User: The target is Helix-hairpin-helix DNA-binding motif class 1 domain-containing protein, from Micrococcales.

Target sequence: MWVGAPGEDPPPGWVAGAPATGPGPDGDPGSQGAGSASAQAPTELLDLNTATQDDLEELPDVGPVTAGRILQWREEHGAFTAVAELLEVSGIGERTLEQLEPLVTVAG

Starting minibinder: SSPVLRRARRELRRFKREFKRYKGRFPPRQVRALKKLEKMLERAIRERDDYRAFRTLGMLLKYFNKSKAMLQ

Modelled complex:
């Protein structure tokens, strides 16, 4: 008949961090998803030199026009040599660079 | 009082001296970007924003060193 925490700590069968919104993780999607996700090793940061238009549009404050300008700049100059060169792209100012810097990289 | 801001001020002064020596030899796009990063760093220091100063200093030095390495 324990329905609350008669103190700060619950009994050892009850974990404070656990999501208890129903049956926990059923094995169905976890088994399939884990295998596929591990095999594809997702990229943590978006590489400006390999990014597609769709990739760029997922960035904050980057819409279709700005994504196109990033790609055009890359084509005109060969490659980005540093993330800071985003400042030379029309539509990308200091605040946008600050938002993007932790999300992008330049491999090399 | 922040060690990050104190280092950022010191490195900014060093950058200003060295950049003066190099900016006539850098392509204009690199000069423009470096000047923008310099202003961003000055602003972060003036606003006493440790996080922005730290990250902006990193970008500035990384790009300046890369620009110097590309100079031939």
């Amino acid at each position: 008949m324990w329905v609350g925490a008669p103190g700060e700590d619950p009994p050892p069968g009850w974990v404070a961090g656990a999501p208890a919104t129903g049956p926990g993780p059923d094995g169905d999607p976890g088994s399939q998803g884990a295998g596929s996700a591990s095999a594809q090793a997702p990229t943590e940061l978006l590489d400006l030199n390999t990014a597609t238009q769709d990739d760029l549009e997922e960035l904050p404050d980057v819409g279709p026009v700005t994504a196109g300008r990033i790609l055009q700049w890359r084509e005109e100059h060969g490659a980005f040599t540093a993330v800071a060169e985003l400042l030379e792209v029309s539509g990308i100012g200091e605040r946008t660079l600050e938002q993007l810097e932790p999300l992008v990289t330049v491999a090399g | 009082s922040s060690p990050v801001l104190r280092r950022a001020r010191r490195e900014l002064r060093r950058f200003k001296r060295e950049f003066k020596r190099y900016k006539g030899r850098f392509p204009p796009r690199q000069v423009r970007a470096l000047k923008k990063l310099e202003k961003m760093l000055e602003r972060a220091i003036r606003e006493r924003d440790d996080y922005r100063a730290f990250r902006t200093l990193g970008m500035l030095l990384k790009y300046f060193n890369k620009s110097k390495a590309m100079l031939q």

Expert: All structures and mutation effects here are inferred from computer predictions, not measured.

User: Step 1 is A33Y, in binder helix 2, where Ala33 makes a backbone hydrogen bond to target Glu88. What's the predicted binding outcome?

Expert: A large reduction, so the start remains the baseline. The variant cannot be placed reliably on the target, perhaps because tyrosine is too bulky for so close an approach.

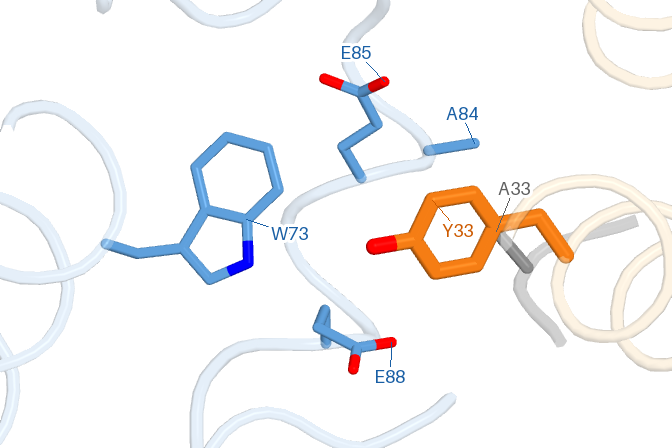
A33Y is shown with the old side chain gray, the new one orange, and target Trp73, Ala84, Glu85 and Glu88 blue. Here and below, any dashes link polar atoms that lie close in one sampled model; the text counts only contacts that most of the models share.

User: Binder Lys36, in helix 2, packs against target Leu87, hydrogen-bonds to its backbone and forms a salt bridge with Glu88. In which direction does K36R push predicted binding?

Expert: Downward, so lysine stays. Arg36 still touches target Leu87 but pairs with Glu94 instead of Glu88, and the backbone bond disappears. Lysine's compact tip may fit this spot better.

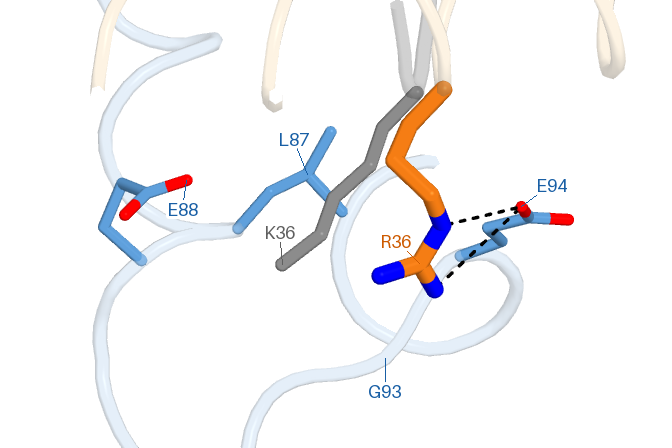
K36R is shown with target Leu87, Glu88 and Glu94.

User: Binder Arg29, in helix 2, lies against target Trp73 and His77 and pairs with Glu85. Predict the outcome of R29Y on complex formation.

Expert: It is predicted to be strongly favoured, and R29Y enters the baseline. Tyr29 gives up the salt bridge, keeps target Trp73 and His77, and adds Glu88. An aromatic ring probably suits those two target rings better than a flexible, charged chain.

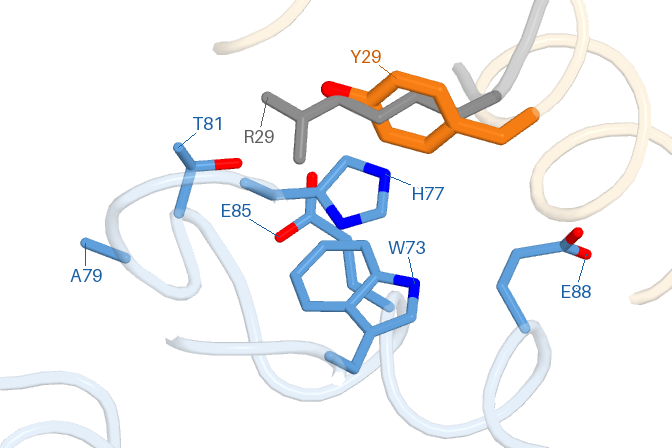
R29Y is shown with target Trp73, His77, Glu85 and Glu88.

User: Step 4 is Y29L + K66R + M70I. Binder Tyr29 touches target Trp73, His77 and Glu88. In helix 3, Lys66 hydrogen-bonds to the backbone of target Thr81, which Met70 grazes. Claim: this variant binds better than the baseline. Agree or disagree?

Expert: Disagree; it is predicted to bind far worse. Leu29 retains only target Glu88, Arg66 keeps the backbone bond and adds packing, and Ile70 has no lasting contact. The binder shifts, and its Arg32 loses Glu88. Removing the aromatic ring is a plausible cause, though it is not isolated.

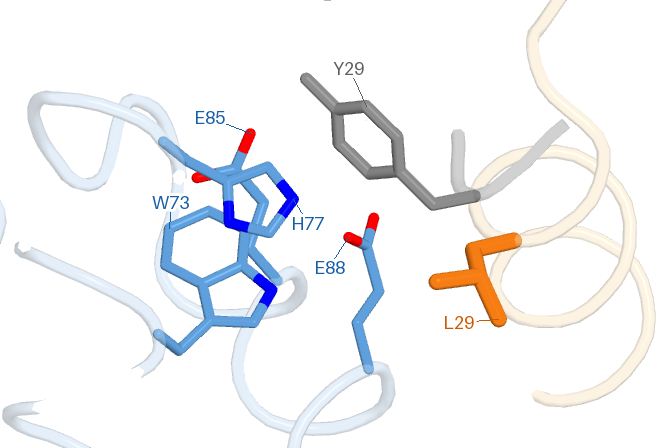
Y29L is shown with target Trp73, His77 and Glu88.

User: Binder Arg32, in helix 2, rests against target Glu88 and forms a salt bridge with it. What's the predicted binding outcome of R32M?

Expert: A large reduction. Met32 finds no stable partner, the binder moves, and its Tyr29 leaves target Trp73 and His77. The charge pair likely helps hold this end of the helix in place.

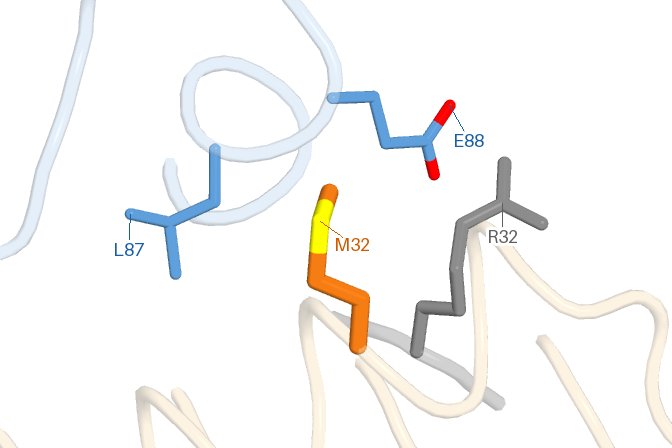
R32M is shown with target Leu87 and Glu88.

User: Step 6 is L37F + M40H + Y63F. In binder helix 2, Leu37 contacts target Ala84 and Leu87, and Met40 contacts Glu94, Leu97 and Glu98. In helix 3, Tyr63 covers target Ala82, Ala84 and Glu85, hydrogen-bonding to the last. Predict the effect on complex formation.

Expert: It is predicted to be strongly disfavoured, with no dependable bound arrangement. Rings at binder positions 37 and 40 may fit poorly against the target's leucines, and Phe63 lacks the bonding hydroxyl, but these effects cannot be separated.

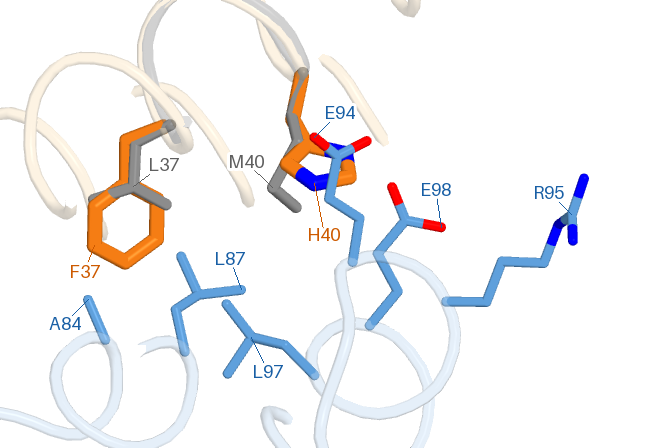
L37F + M40H is overlaid on the earlier pose, with target Ala84, Leu87, Glu94 and Leu97.

User: Step 7 applies K36R to the baseline carrying Tyr29. Binder Lys36 has the same packing and backbone bond at target Leu87, and the bridge to Glu88. In which direction is binding expected to move?

Expert: Sharply downward. Arg36 touches target Leu87 and Glu94 with neither hydrogen bond nor salt bridge, and the binder shifts, pulling Tyr29 off the target's rings. This again suggests that geometry matters here as well as charge.

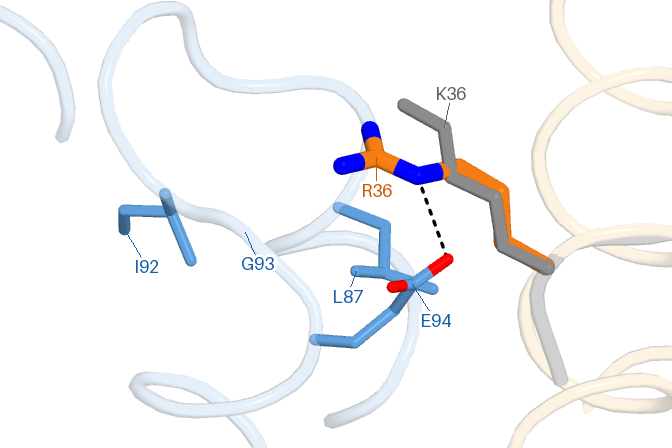
K36R is shown with target Leu87, Ile92 and Glu94, the old binder overlaid on the new pose.

User: Step 8 is Y29Q + K36L + R43Y, all in helix 2. Binder Tyr29 meets target Trp73, His77 and Glu88, Lys36 holds Leu87 and Glu88, and Arg43 pairs with Glu94. Claim: this is a better binder than the baseline. Agree or disagree?

Expert: Disagree; its computed binding is far worse. In a shifted pose, Gln29 touches only target Glu88, Leu36 only Leu87, and Tyr43 nothing consistently. Losing ring packing and two salt bridges together probably accounts for it.

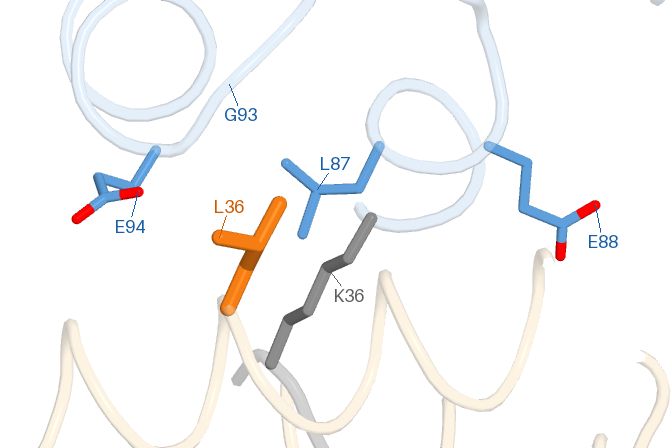
K36L is shown with target Leu87, Glu88 and Glu94.

User: Binder Tyr63 lies across target Ala82, Ala84 and Glu85, with a hydrogen bond to Glu85. Predict the outcome of Y63A on complex formation.

Expert: It is predicted to be heavily disfavoured. Ala63 only brushes target Ala82, the pose changes, and binder Leu37 loses target Leu87. Tyrosine apparently supplies reach and a polar tip that help seat helix 3.

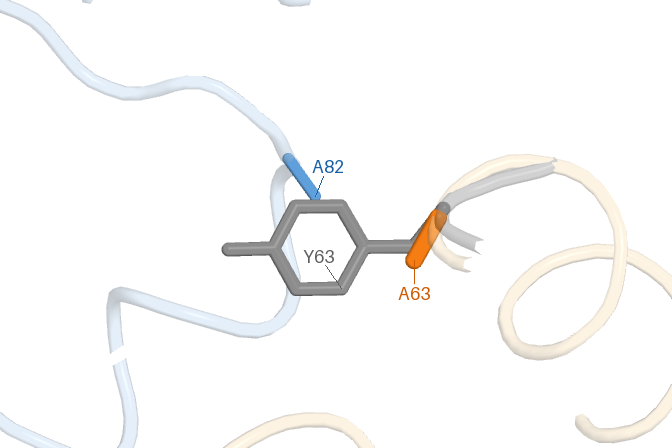
Y63A is shown with target Ala82, the old binder overlaid on the new pose.

User: Binder Arg32 pairs with target Glu88, and Arg55, in helix 3, with target Glu101. What's the modelled binding outcome of R32Y + R55H?

Expert: A large reduction, with no trustworthy pose to inspect. Both mutations remove positive charge facing a glutamate, which likely hurts on this acidic surface.

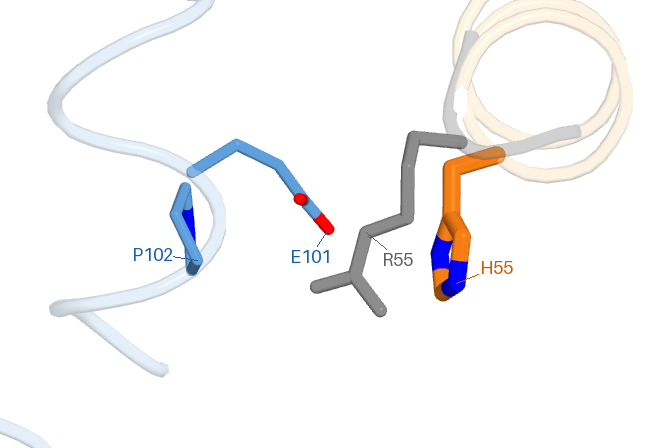
R55H is shown with target Glu101 and Pro102.

User: Binder Arg32 bridges to target Glu88, while Met40 sits against target Glu94, Leu97 and Glu98. In which direction does R32P + M40W push predicted binding?

Expert: Steeply downward, and the binder's placement is uncertain. Proline removes the charge and may distort helix 2, while tryptophan may be too large for methionine's space.

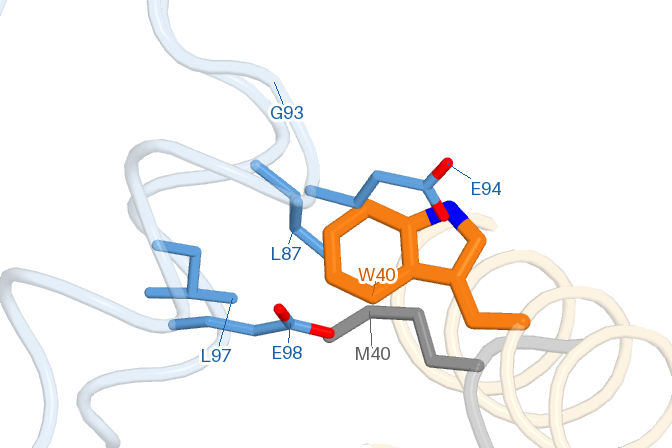
M40W is shown with target Leu87, Glu94, Leu97 and Glu98.

User: Binder Met59, in helix 3, contacts target Leu97 and Glu101. Predict the outcome of M59I on complex formation.

Expert: It is predicted to be strongly disfavoured. Ile59 keeps target Glu101 but loses Leu97, and binder Leu37 comes off target Ala84. The shorter, branched side chain seems unable to match methionine's reach.

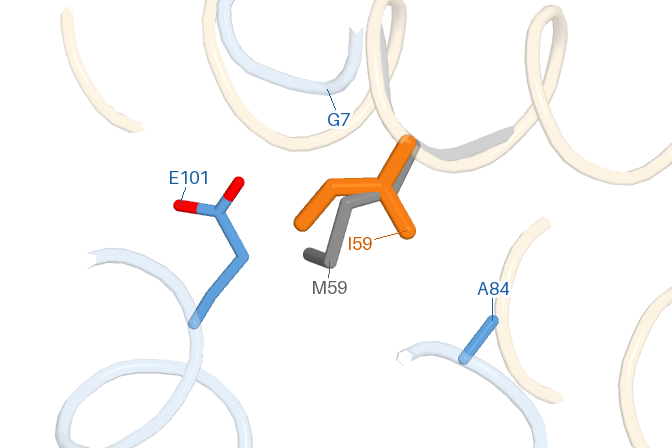
M59I is shown with target Ala84 and Glu101, the old binder overlaid on the new pose.

User: Step 13 is R9K + K36R + K66I. Binder Arg9, in helix 1, has no regular target contact, Lys36 holds target Leu87 and Glu88, and Lys66 bonds to the backbone of target Thr81. Claim: this variant beats the baseline. Agree or disagree?

Expert: Disagree; predicted binding is far worse, and no convincing complex emerges. K36R is the likeliest culprit because it is harmful alone, though the others may contribute.

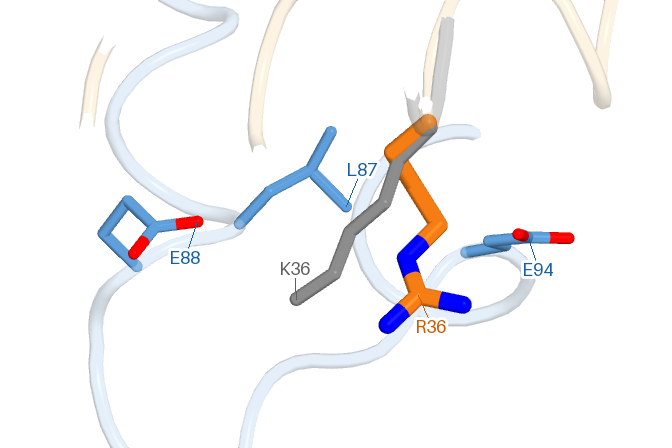
K36R is overlaid on the earlier pose, with target Leu87, Glu88 and Glu94.

User: In binder helix 2, Ala33 now skims target Ala84, Leu87 and Glu88, and Lys39 has no consistent partner. What's the predicted binding outcome of A33V + K39R?

Expert: An improvement, and both join Tyr29 in the baseline. Val33 packs against target Ala84 and Glu88, and Arg39 forms a salt bridge with Glu94. Either gain may offset the loss of binder Lys36's bridge to Glu88 and Tyr63's contact with Ala84. Position 33 seems to have room for valine, though not tyrosine.

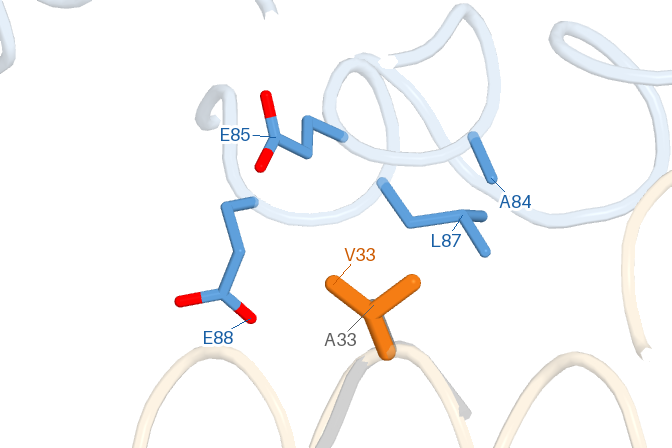
A33V is shown with target Ala84, Glu85, Leu87 and Glu88.

User: Binder Arg55 pairs with target Glu101, while Tyr63 touches target Ala82 and Glu85 and hydrogen-bonds to the latter. In which direction does R55K + Y63I push computed binding?

Expert: Far downward. Lys55 preserves the salt bridge, but Ile63 reaches only target Ala82. Losing Glu85 is the more likely cause, in line with Y63A.

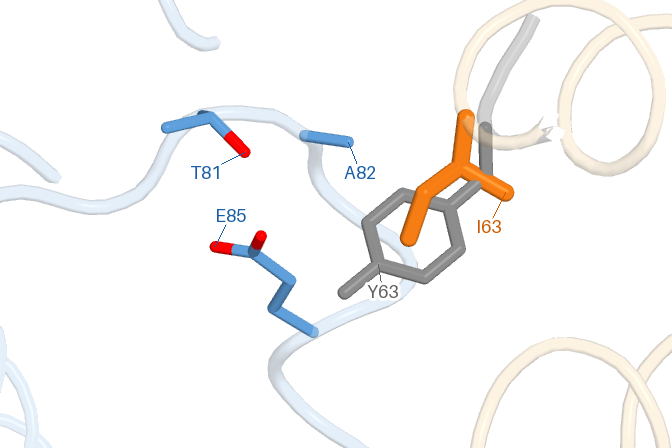
Y63I is shown with target Thr81, Ala82 and Glu85.

User: Binder Arg32 and Arg43 form salt bridges with target Glu88 and Glu94, respectively. Predict the outcome of R32G + R43K on complex formation.

Expert: It is predicted to be disfavoured. Both bridges disappear: Gly32 hardly meets target Glu88, and Lys43 sits near the like-charged target Arg95. Binder Lys36 regains its bridge to Glu88, which may cushion the loss.

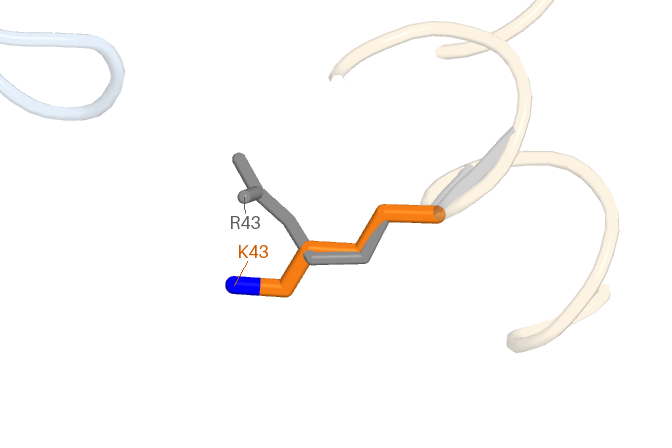
R43K is shown with the old binder overlaid on the new pose and no target residue near enough to draw.

User: Step 17 is V33I + R52N + K66I. Binder Val33 contacts target Ala84 and Glu88. In helix 3, Arg52 pairs with target Glu98, and Lys66 rests on target Thr81. Claim: this variant binds better than the baseline. Agree or disagree?

Expert: Agree, it is predicted to bind better, and all three are kept. Ile33 adds target Glu85 to its contacts, Asn52 touches Glu98 without a salt bridge, and Ile66 stays on Thr81. Binder Arg55 also gains packing against target Glu101. Fuller packing may explain the gain, but no single mutation can take the credit.

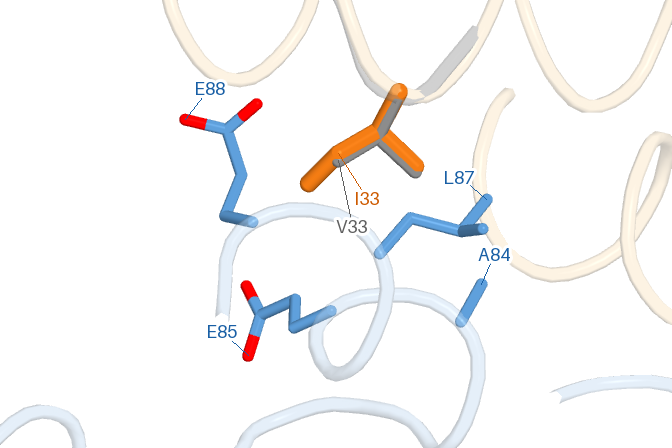
V33I is shown with target Ala84, Glu85, Leu87 and Glu88.

User: Which design ranks highest overall?

Expert: The one carrying R29Y + A33I + K39R + R52N + K66I relative to the start. Its predicted binding is far better than the start's, and its interface is modelled with confidence.

Its sequence: SSPVLRRARRELRRFKREFKRYKGRFPPYQVRILKKLERMLERAIRERDDYNAFRTLGMLLKYFNISKAMLQ

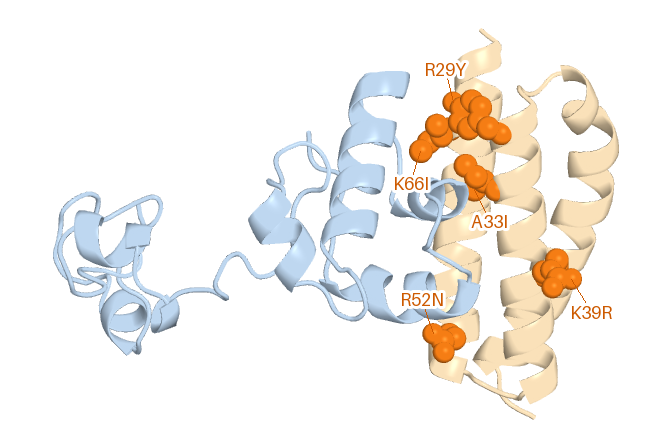
The whole complex is shown with the target pale blue, the binder pale orange, and side chains that differ from the start as orange spheres.

User: What does this target want from a binder?

Expert: The predictions favour close packing from binder helices 2 and 3, bordered by positive charge. Tyrosine suits position 29, against target Trp73 and His77, and position 63, where it hydrogen-bonds to target Glu85. Position 33 takes a medium, branched hydrophobic residue. Binder Leu37, Met40 and Met59 cover target Ala84, Leu87 and Leu97, with methionine preferred over isoleucine at 59.

Around that core, the favoured design pairs binder Arg32 with target Glu88, Arg39 and Arg43 with Glu94, and Arg55 with Glu101, and keeps Lys36 on the backbone of target Leu87. Binder positions 52 and 66 can do without charge.

The predictions argue most directly against tyrosine at 33, arginine at 36, an uncharged residue at 32, and shortening 59 or 63. Rings at 37 or 40 also look risky, though they appear only alongside other mutations.